The target is formylmethanofuran dehydrogenase, subunit E, from the Methanomada group.

Target sequence: MNIEIDTKPFLKYIRKIEKFTGFASPGSVIGTQMYMIAKKLLNFKEDEDIYVTCETSNCLPDAFQAICKSTIGNGKLSIYDTGKMAVTINKKGAPGETVKGVRIILDPNKTRDYPIIHKWYFNTEKVPAEKVIPELIKAGAKIYSWEYKDVKVPKNTKKVVKICKICKEPYIARNEYYVCPQCHNKKKEG

Starting binder: QSRFFRTRYISYQLVKEMLGGGDPESQRLLREFEEILDAIERGKSKDPAVRRRLKARLHRVRDEAAAAIDDPDDAEFVREAFDKVERFI

Co-folded model of the target and the binder:
Amino acid sequence: MNIEIDTKPFLKYIRKIEKFTGFASPGSVIGTQMYMIAKKLLNFKEDEDIYVTCETSNCLPDAFQAICKSTIGNGKLSIYDTGKMAVTINKKGAPGETVKGVRIILDPNKTRDYPIIHKWYFNTEKVPAEKVIPELIKAGAKIYSWEYKDVKVPKNTKKVVKICKICKEPYIARNEYYVCPQCHNKKKEG
Amino acid sequence: QSRFFRTRYISYQLVKEMLGGGDPESQRLLREFEEILDAIERGKSKDPAVRRRLKARLHRVRDEAAAAIDDPDDAEFVREAFDKVERFI
């Protein structure tokens, strides 16, 4: 499939991000282009619920939260920090169901053809955002690679609130233990 | 200044796309917009009257550009692009 980034929708999405964060960044452009690629690959509608997993907390989460209604707070956007400029997107599925998703990454083998983008991506020297953004827009979808992958939809579990035996603070429990993650981690650090 | 350069680039591309045309009126409006952007980039005038005239010119071009656009949603994005640029005058 040859994917083109449609200019008019792209610019409208960038405006939504500017309204949300106050500015546009290289990450705003990258997140928008990733969203538009995923939209074509998964054939989802503008108002359709999508689930987004960002592999970095830098800029990509803001782009997706601004463009669609997938937020950390409503559980449709999550961060799985691998340090990579990558995102996985899938449609809604029933709890326990496996659905088709797509992982999209800013591909260093492809950014090599765009020296300003490549220098910025590898942080080999300081490249101002105002130089990177036009190059990202010119490059369009050509600097990304993607792969389809199966995504398991979590089964519904009720939130269980426990009182930590150590700090006495209530927390949402994720396991059988009665020690919160904060107190558990202090023992390991100690 | 870095913030204006990003705003200028995105706003110019948006207005160019929404006007869509190679027709003379669209080209004139885009040229006028670019001239206003160049004036802002050269720096804020110390003279309030000069700033007011630039704002008035920006508003006239904004209204003409929006009027040239059939799709009301597209016209609104154009108005917003001009309004964002105005913050730098």

All structures and shifts in binding described here are computed predictions, and none has been checked by experiment.

## Candidate 1: position 74

Alanine in place of the binder's Asp74 would impair recognition of the target. True?

Prediction: True, recognition would fall far below that of the reference, the best design so far.

Asp74, in helix 4, forms salt bridges with the target's Lys8 and Lys12. Alanine makes no lasting contact, and the binder's Asp73 loses its own bridge to Lys12. These lysines seem to need an acidic partner.

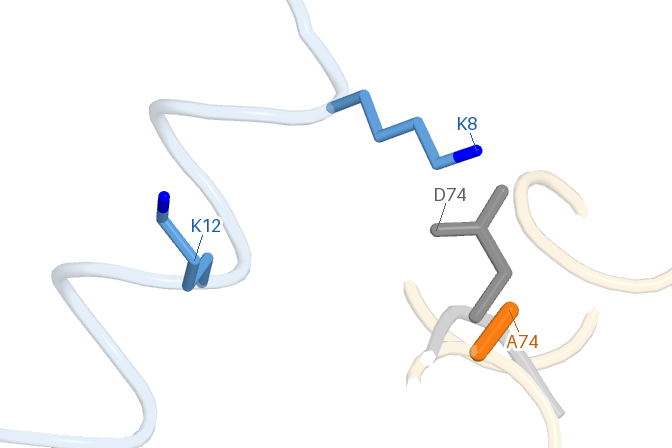
Alanine (orange) in place of Asp74 (gray), with target Lys8 and Lys12 (blue). Each close-up shows one of several predicted models, with close polar atoms joined by dashes; only those that persist from model to model count as bonds in the text.

## Candidate 2: positions 80 and 81

Rank aspartate in place of Glu80, plus leucine in place of Ala81, against the reference: which binds more strongly?

Prediction: The reference does.

In helix 4, Asp80 bridges target Arg15 and Lys19 but gives up a backbone hydrogen bond to Arg15, which Leu81, like alanine, only grazes. The binder's Lys84 gains a bridge to target Glu18, while Asp73 loses its own. These trades leave the decline unexplained.

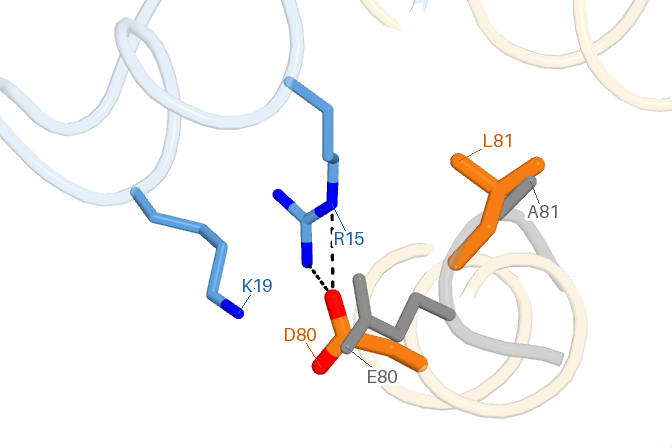
Aspartate and leucine in place of Glu80 and Ala81, with target Arg15 and Lys19.

## Candidate 3: positions 6 and 73

Would you expect valine in place of Arg6, with glutamate in place of Asp73, to help the binder engage?

Prediction: Yes, it should help, and this becomes the reference.

In helix 1, valine trades arginine's backbone hydrogen bond with target Ala24 for packing there, and still meets Ala129 and Ile133. That nonpolar patch plausibly suits valine. Glu73 keeps the bridge to target Lys12, and either change could be responsible.

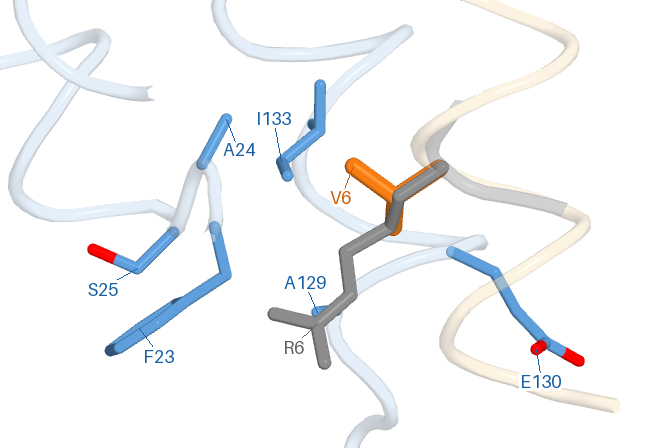
Valine in place of Arg6, with target Ala24, Ala129 and Ile133.

## Candidate 4: position 17

Histidine in place of Glu17 would impair recognition. True?

Prediction: True, recognition would suffer.

Glu17, in helix 1, lies against target Thr7, Lys8 and Leu11, whereas histidine misses Leu11. Losing that contact, and a negative charge near a lysine, may account for the cost.

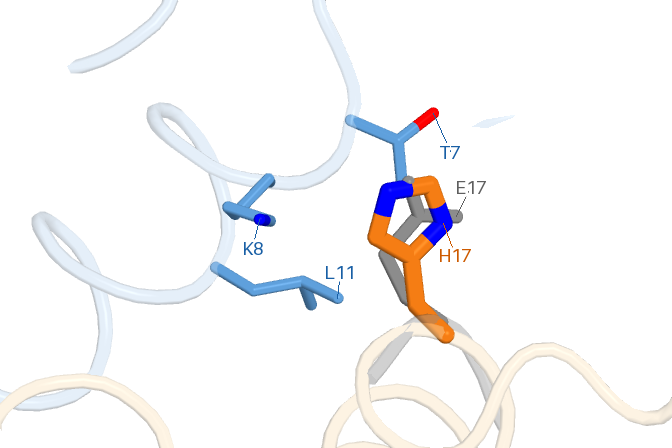
Histidine in place of Glu17, with target Thr7, Lys8 and Leu11.

## Candidate 5: position 5

Which binds more strongly, the reference or a variant with leucine in place of Phe5?

Prediction: The variant appears stronger, so Leu5 is carried forward.

Both side chains rest against target Glu130. Elsewhere, the binder's Arg3 now meets target Phe23 and Glu80 bridges target Arg15, although Asp74 loses its packing against target Lys8. The smaller residue may let the binder settle differently.

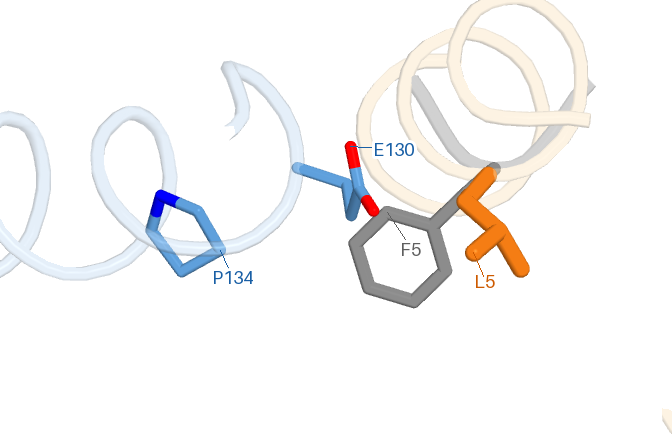
Leucine in place of Phe5, with target Glu130 and Pro134.

## Candidate 6: positions 9 and 14

Should alanine in place of Tyr9, with tyrosine in place of Leu14, help engagement?

Prediction: No, it should hinder engagement severely.

Ala9 keeps target Pro134 but cannot reach Ile137. Tyr14 still touches target Leu11, yet its helix 1 neighbours Gln13 and Glu17 lose that residue. Removing bulk at one site and adding it at another may unseat the helix.

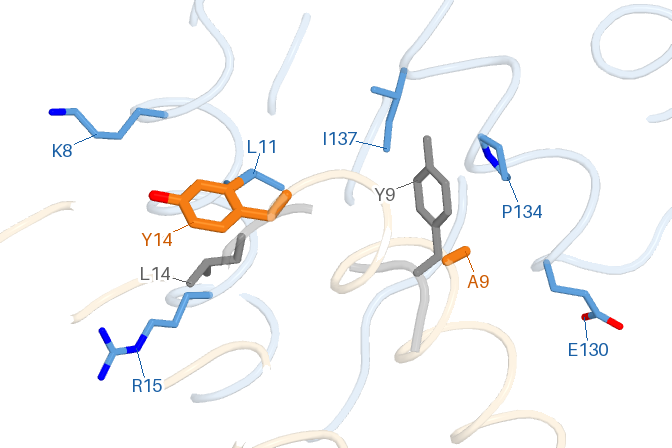
Alanine and tyrosine in place of Tyr9 and Leu14, with target Leu11, Pro134 and Ile137.

## Candidate 7: positions 14 and 77

Valine in place of Leu14, with isoleucine in place of Phe77, would impair recognition. True?

Prediction: Not true; recognition stays about steady, and the reference stands.

Val14 retains target Leu11, and Ile77, in helix 4, retains target Lys12 and Arg15, so smaller nonpolar residues seem adequate. The binder's Glu73 loses its bridge, while Lys84 swaps a hydrogen bond to target Gly22 for a bridge to target Glu18.

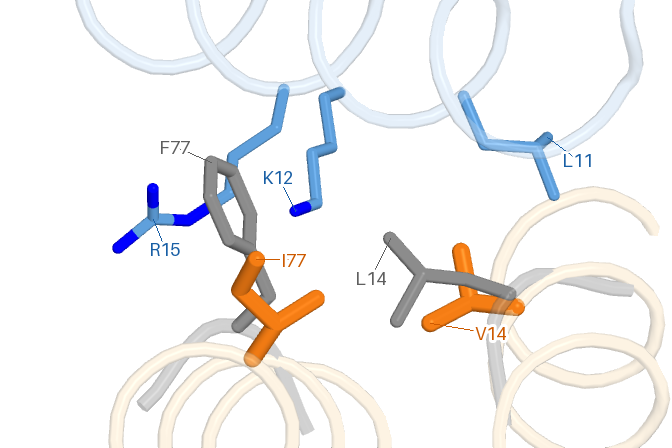
Valine and isoleucine in place of Leu14 and Phe77, with target Leu11, Lys12 and Arg15.

## Candidate 8: positions 2 and 14

How does aspartate in place of Ser2, with phenylalanine in place of Leu14, rank against the reference?

Prediction: The reference binds more strongly.

Ser2 hydrogen-bonds to target Glu130, whereas aspartate sets a like charge beside it. Phe14 extends its contacts from target Leu11 to Lys12 and Arg15, but those two lose their bridges to the binder's Glu73 and Glu80. Repulsion, crowding or both could be at work.

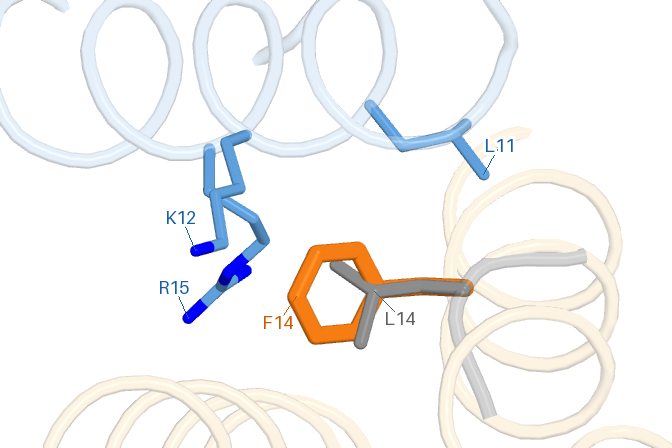
Phenylalanine in place of Leu14, with target Leu11, Lys12 and Arg15.

## Candidate 9: position 18

Would you expect glutamate in place of the binder's Met18 to help?

Prediction: No, it should greatly hinder engagement.

Methionine, in helix 1, lies along target Lys8 and Lys12. Glutamate bridges Lys8 but leaves Lys12, and the binder's Glu73 and Glu80 each lose a bridge. Lysine has a long hydrocarbon stem, and covering it may matter more here than adding another charge.

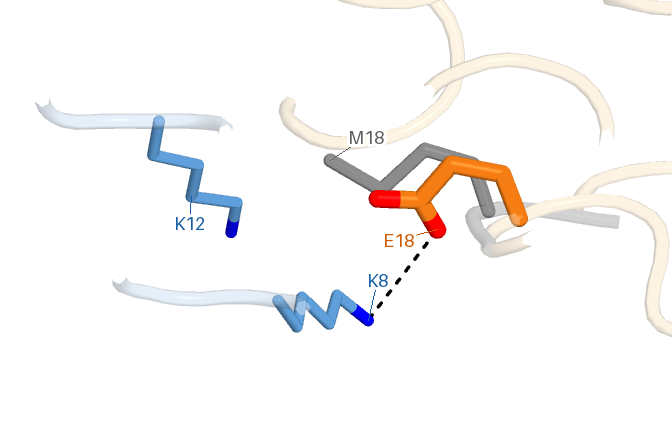
Glutamate in place of Met18, with target Lys8 and Lys12.

## Candidate 10: positions 10 and 77

Leucine in place of Ile10, with glutamate in place of Phe77, would impair recognition. True?

Prediction: Not true; recognition is little altered, and neither change is kept.

Ile10, in helix 1, rests on target Ile14, which leucine merely brushes. Glu77 exchanges packing against target Lys12 and Arg15 for bridges to Arg15 and Lys19. These gains may offset the looser packing and the loss of binder Glu73's bridge.

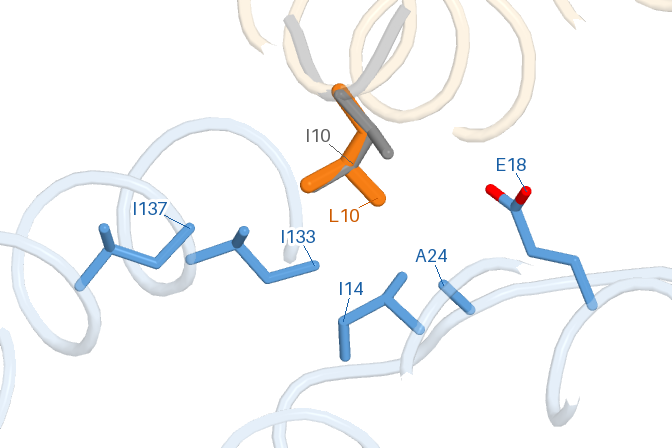
Leucine in place of Ile10, with target Ile14, Ile133 and Ile137.

## Candidate 11: positions 9 and 18

Rank phenylalanine in place of both Tyr9 and Met18 against the reference: which holds the target better?

Prediction: The reference looks stronger.

Phe9 keeps target Pro134 and Ile137, and Phe18 keeps target Lys8 and Lys12. The binder's Glu73 loses its bridge, but candidates 7 and 10 tolerate that loss, so the contacts offer no clear explanation.

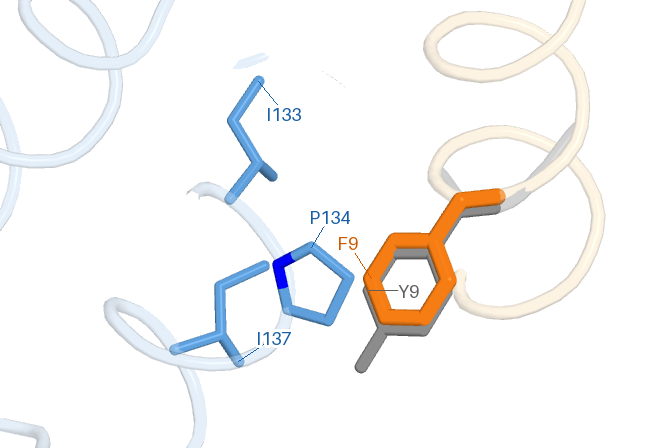
Phenylalanine in place of Tyr9, with target Ile133, Pro134 and Ile137.

## Candidate 12: positions 9 and 80

Would tryptophan in place of both Tyr9 and Glu80 help the binder engage?

Prediction: No, engagement should be much poorer.

Trp9 keeps tyrosine's partners. Trp80 leans on target Arg15 and Glu18 but forfeits the bridges to Arg15 and Lys19, while the binder's Gln13 and Met18 each lose a contact. The missing charge is a plausible cause, though added bulk at either site may contribute.

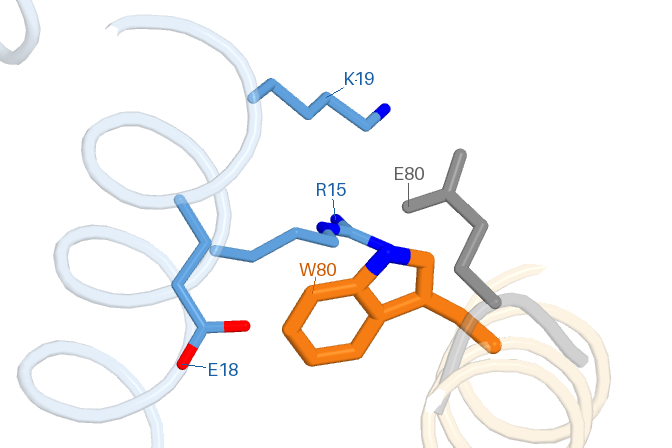
Tryptophan in place of Glu80, with target Arg15, Glu18 and Lys19.

## Candidate 13: positions 6 and 80

Isoleucine in place of Val6, with aspartate in place of Glu80, would impair recognition. True?

Prediction: Not true; recognition holds roughly level, and the reference remains.

Ile6 loses target Ala24 but keeps Ala129, Glu130 and Ile133. Asp80 bridges target Arg15, though no longer Lys19. Each change preserves its side chain's chemical character, which may explain the tolerance.

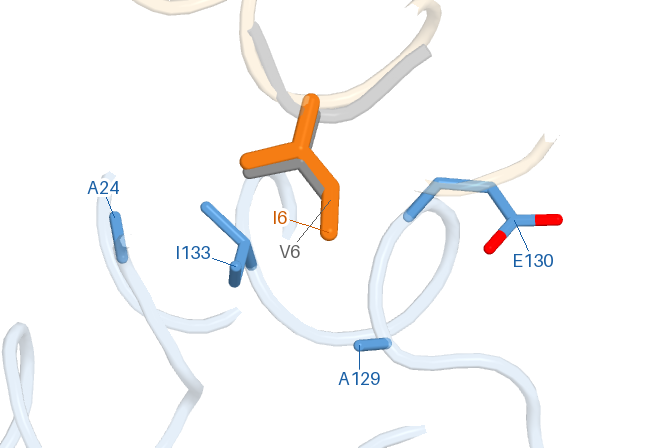
Isoleucine in place of Val6, with target Ala24, Ala129, Glu130 and Ile133.

## Candidate 14: positions 10 and 84

Which binds more strongly, the reference or a variant with leucine in place of Ile10 and glutamine in place of Lys84?

Prediction: The variant appears stronger and becomes the reference.

Lys84, in helix 4, holds a positive charge near target Arg15. Glutamine hydrogen-bonds to that arginine instead and keeps the bond to the backbone of target Gly22. Leu10 maintains contact with target Ile14. Relief of repulsion is a likely reason, but neither change is tested alone.

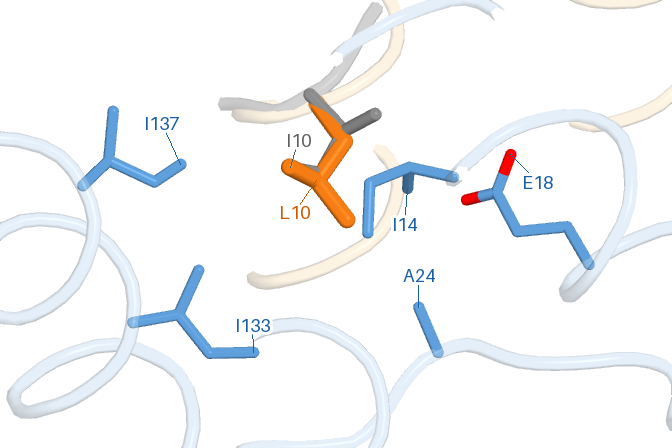
Leucine in place of Ile10, with target Ile14, Glu18 and Ala24.

## Candidate 15: positions 5 and 14

Would you expect histidine in place of Leu5, with isoleucine in place of Leu14, to help?

Prediction: No, it should hinder engagement.

His5 still touches target Glu130, while Ile14 keeps target Leu11 but loses Arg15. Target Lys12 also slips away from the binder's Met18 and Glu73. Thinner contact along this target helix may explain the decline.

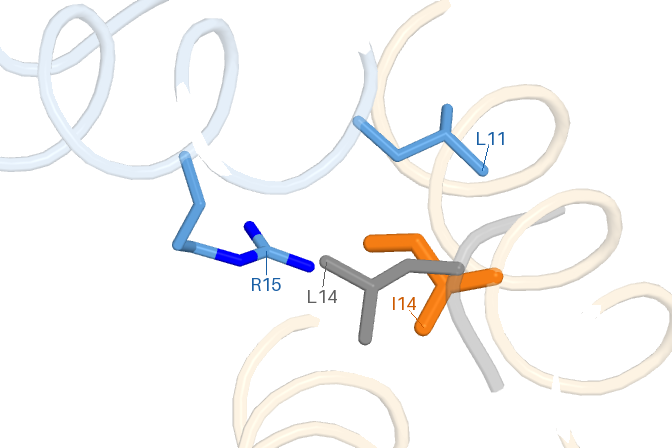
Isoleucine in place of Leu14, with target Leu11 and Arg15.

## Candidate 16: positions 9 and 81

Methionine in place of Tyr9, with tyrosine in place of Ala81, would impair recognition. True?

Prediction: True, and by a wide margin.

Met9 adds target Ile133 and Ile137 to Pro134. Tyr81 presses against target Arg15, which alanine scarcely reaches, and hydrogen-bonds to the backbone of target Leu11. Yet the binder's Leu10, Gln13 and Leu14 each lose a contact, suggesting that the new interactions displace helix 1.

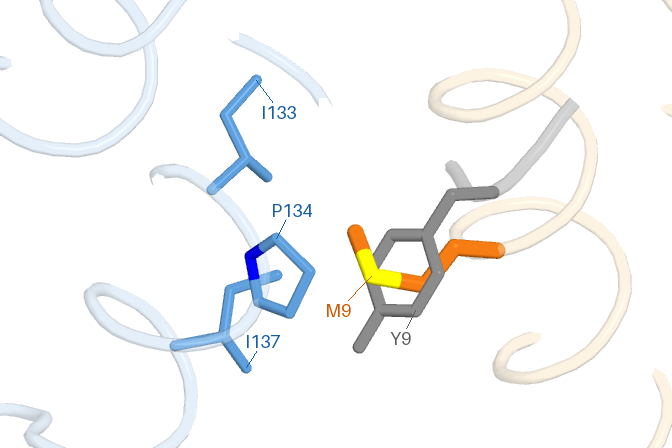
Methionine in place of Tyr9, with target Ile133, Pro134 and Ile137.

## What does this target want?

Candidate 14 is the best overall, carrying Leu5, Val6, Leu10, Glu73 and Gln84. It is predicted to bind far better than the start, with a confidently modelled interface.

Final sequence: QSRFLVTRYLSYQLVKEMLGGGDPESQRLLREFEEILDAIERGKSKDPAVRRRLKARLHRVRDEAAAAIDDPEDAEFVREAFDQVERFI

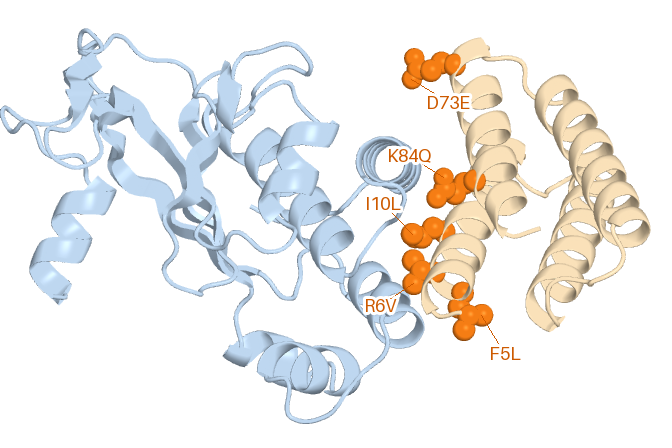
The final complex, with the target pale blue, the binder pale orange and side chains that differ from the start as orange spheres.

On binder helix 1, the predictions favor moderately sized nonpolar residues: Leu5 against target Glu130, valine or isoleucine at 6 against target Ala129 and Ile133, and Leu10 and Leu14 against target Ile14 and Leu11. They also favor keeping Glu17 and Met18 beside target Lys8. Ser2 and Tyr9 look worth retaining, although neither is changed alone.

On helix 4, they favor acids facing the target's basic residues: Asp74 for Lys8 and Lys12, and an acid at 80 for Arg15 and Lys19. A neutral hydrogen-bonding residue appears to suit position 84, while 77 seems tolerant.

The predictions argue against removing those acids or putting glutamate at binder position 18. With less certainty, because the changes come in pairs, they also disfavor an acid at 2, aromatic rings at 14 and bulky residues at 81.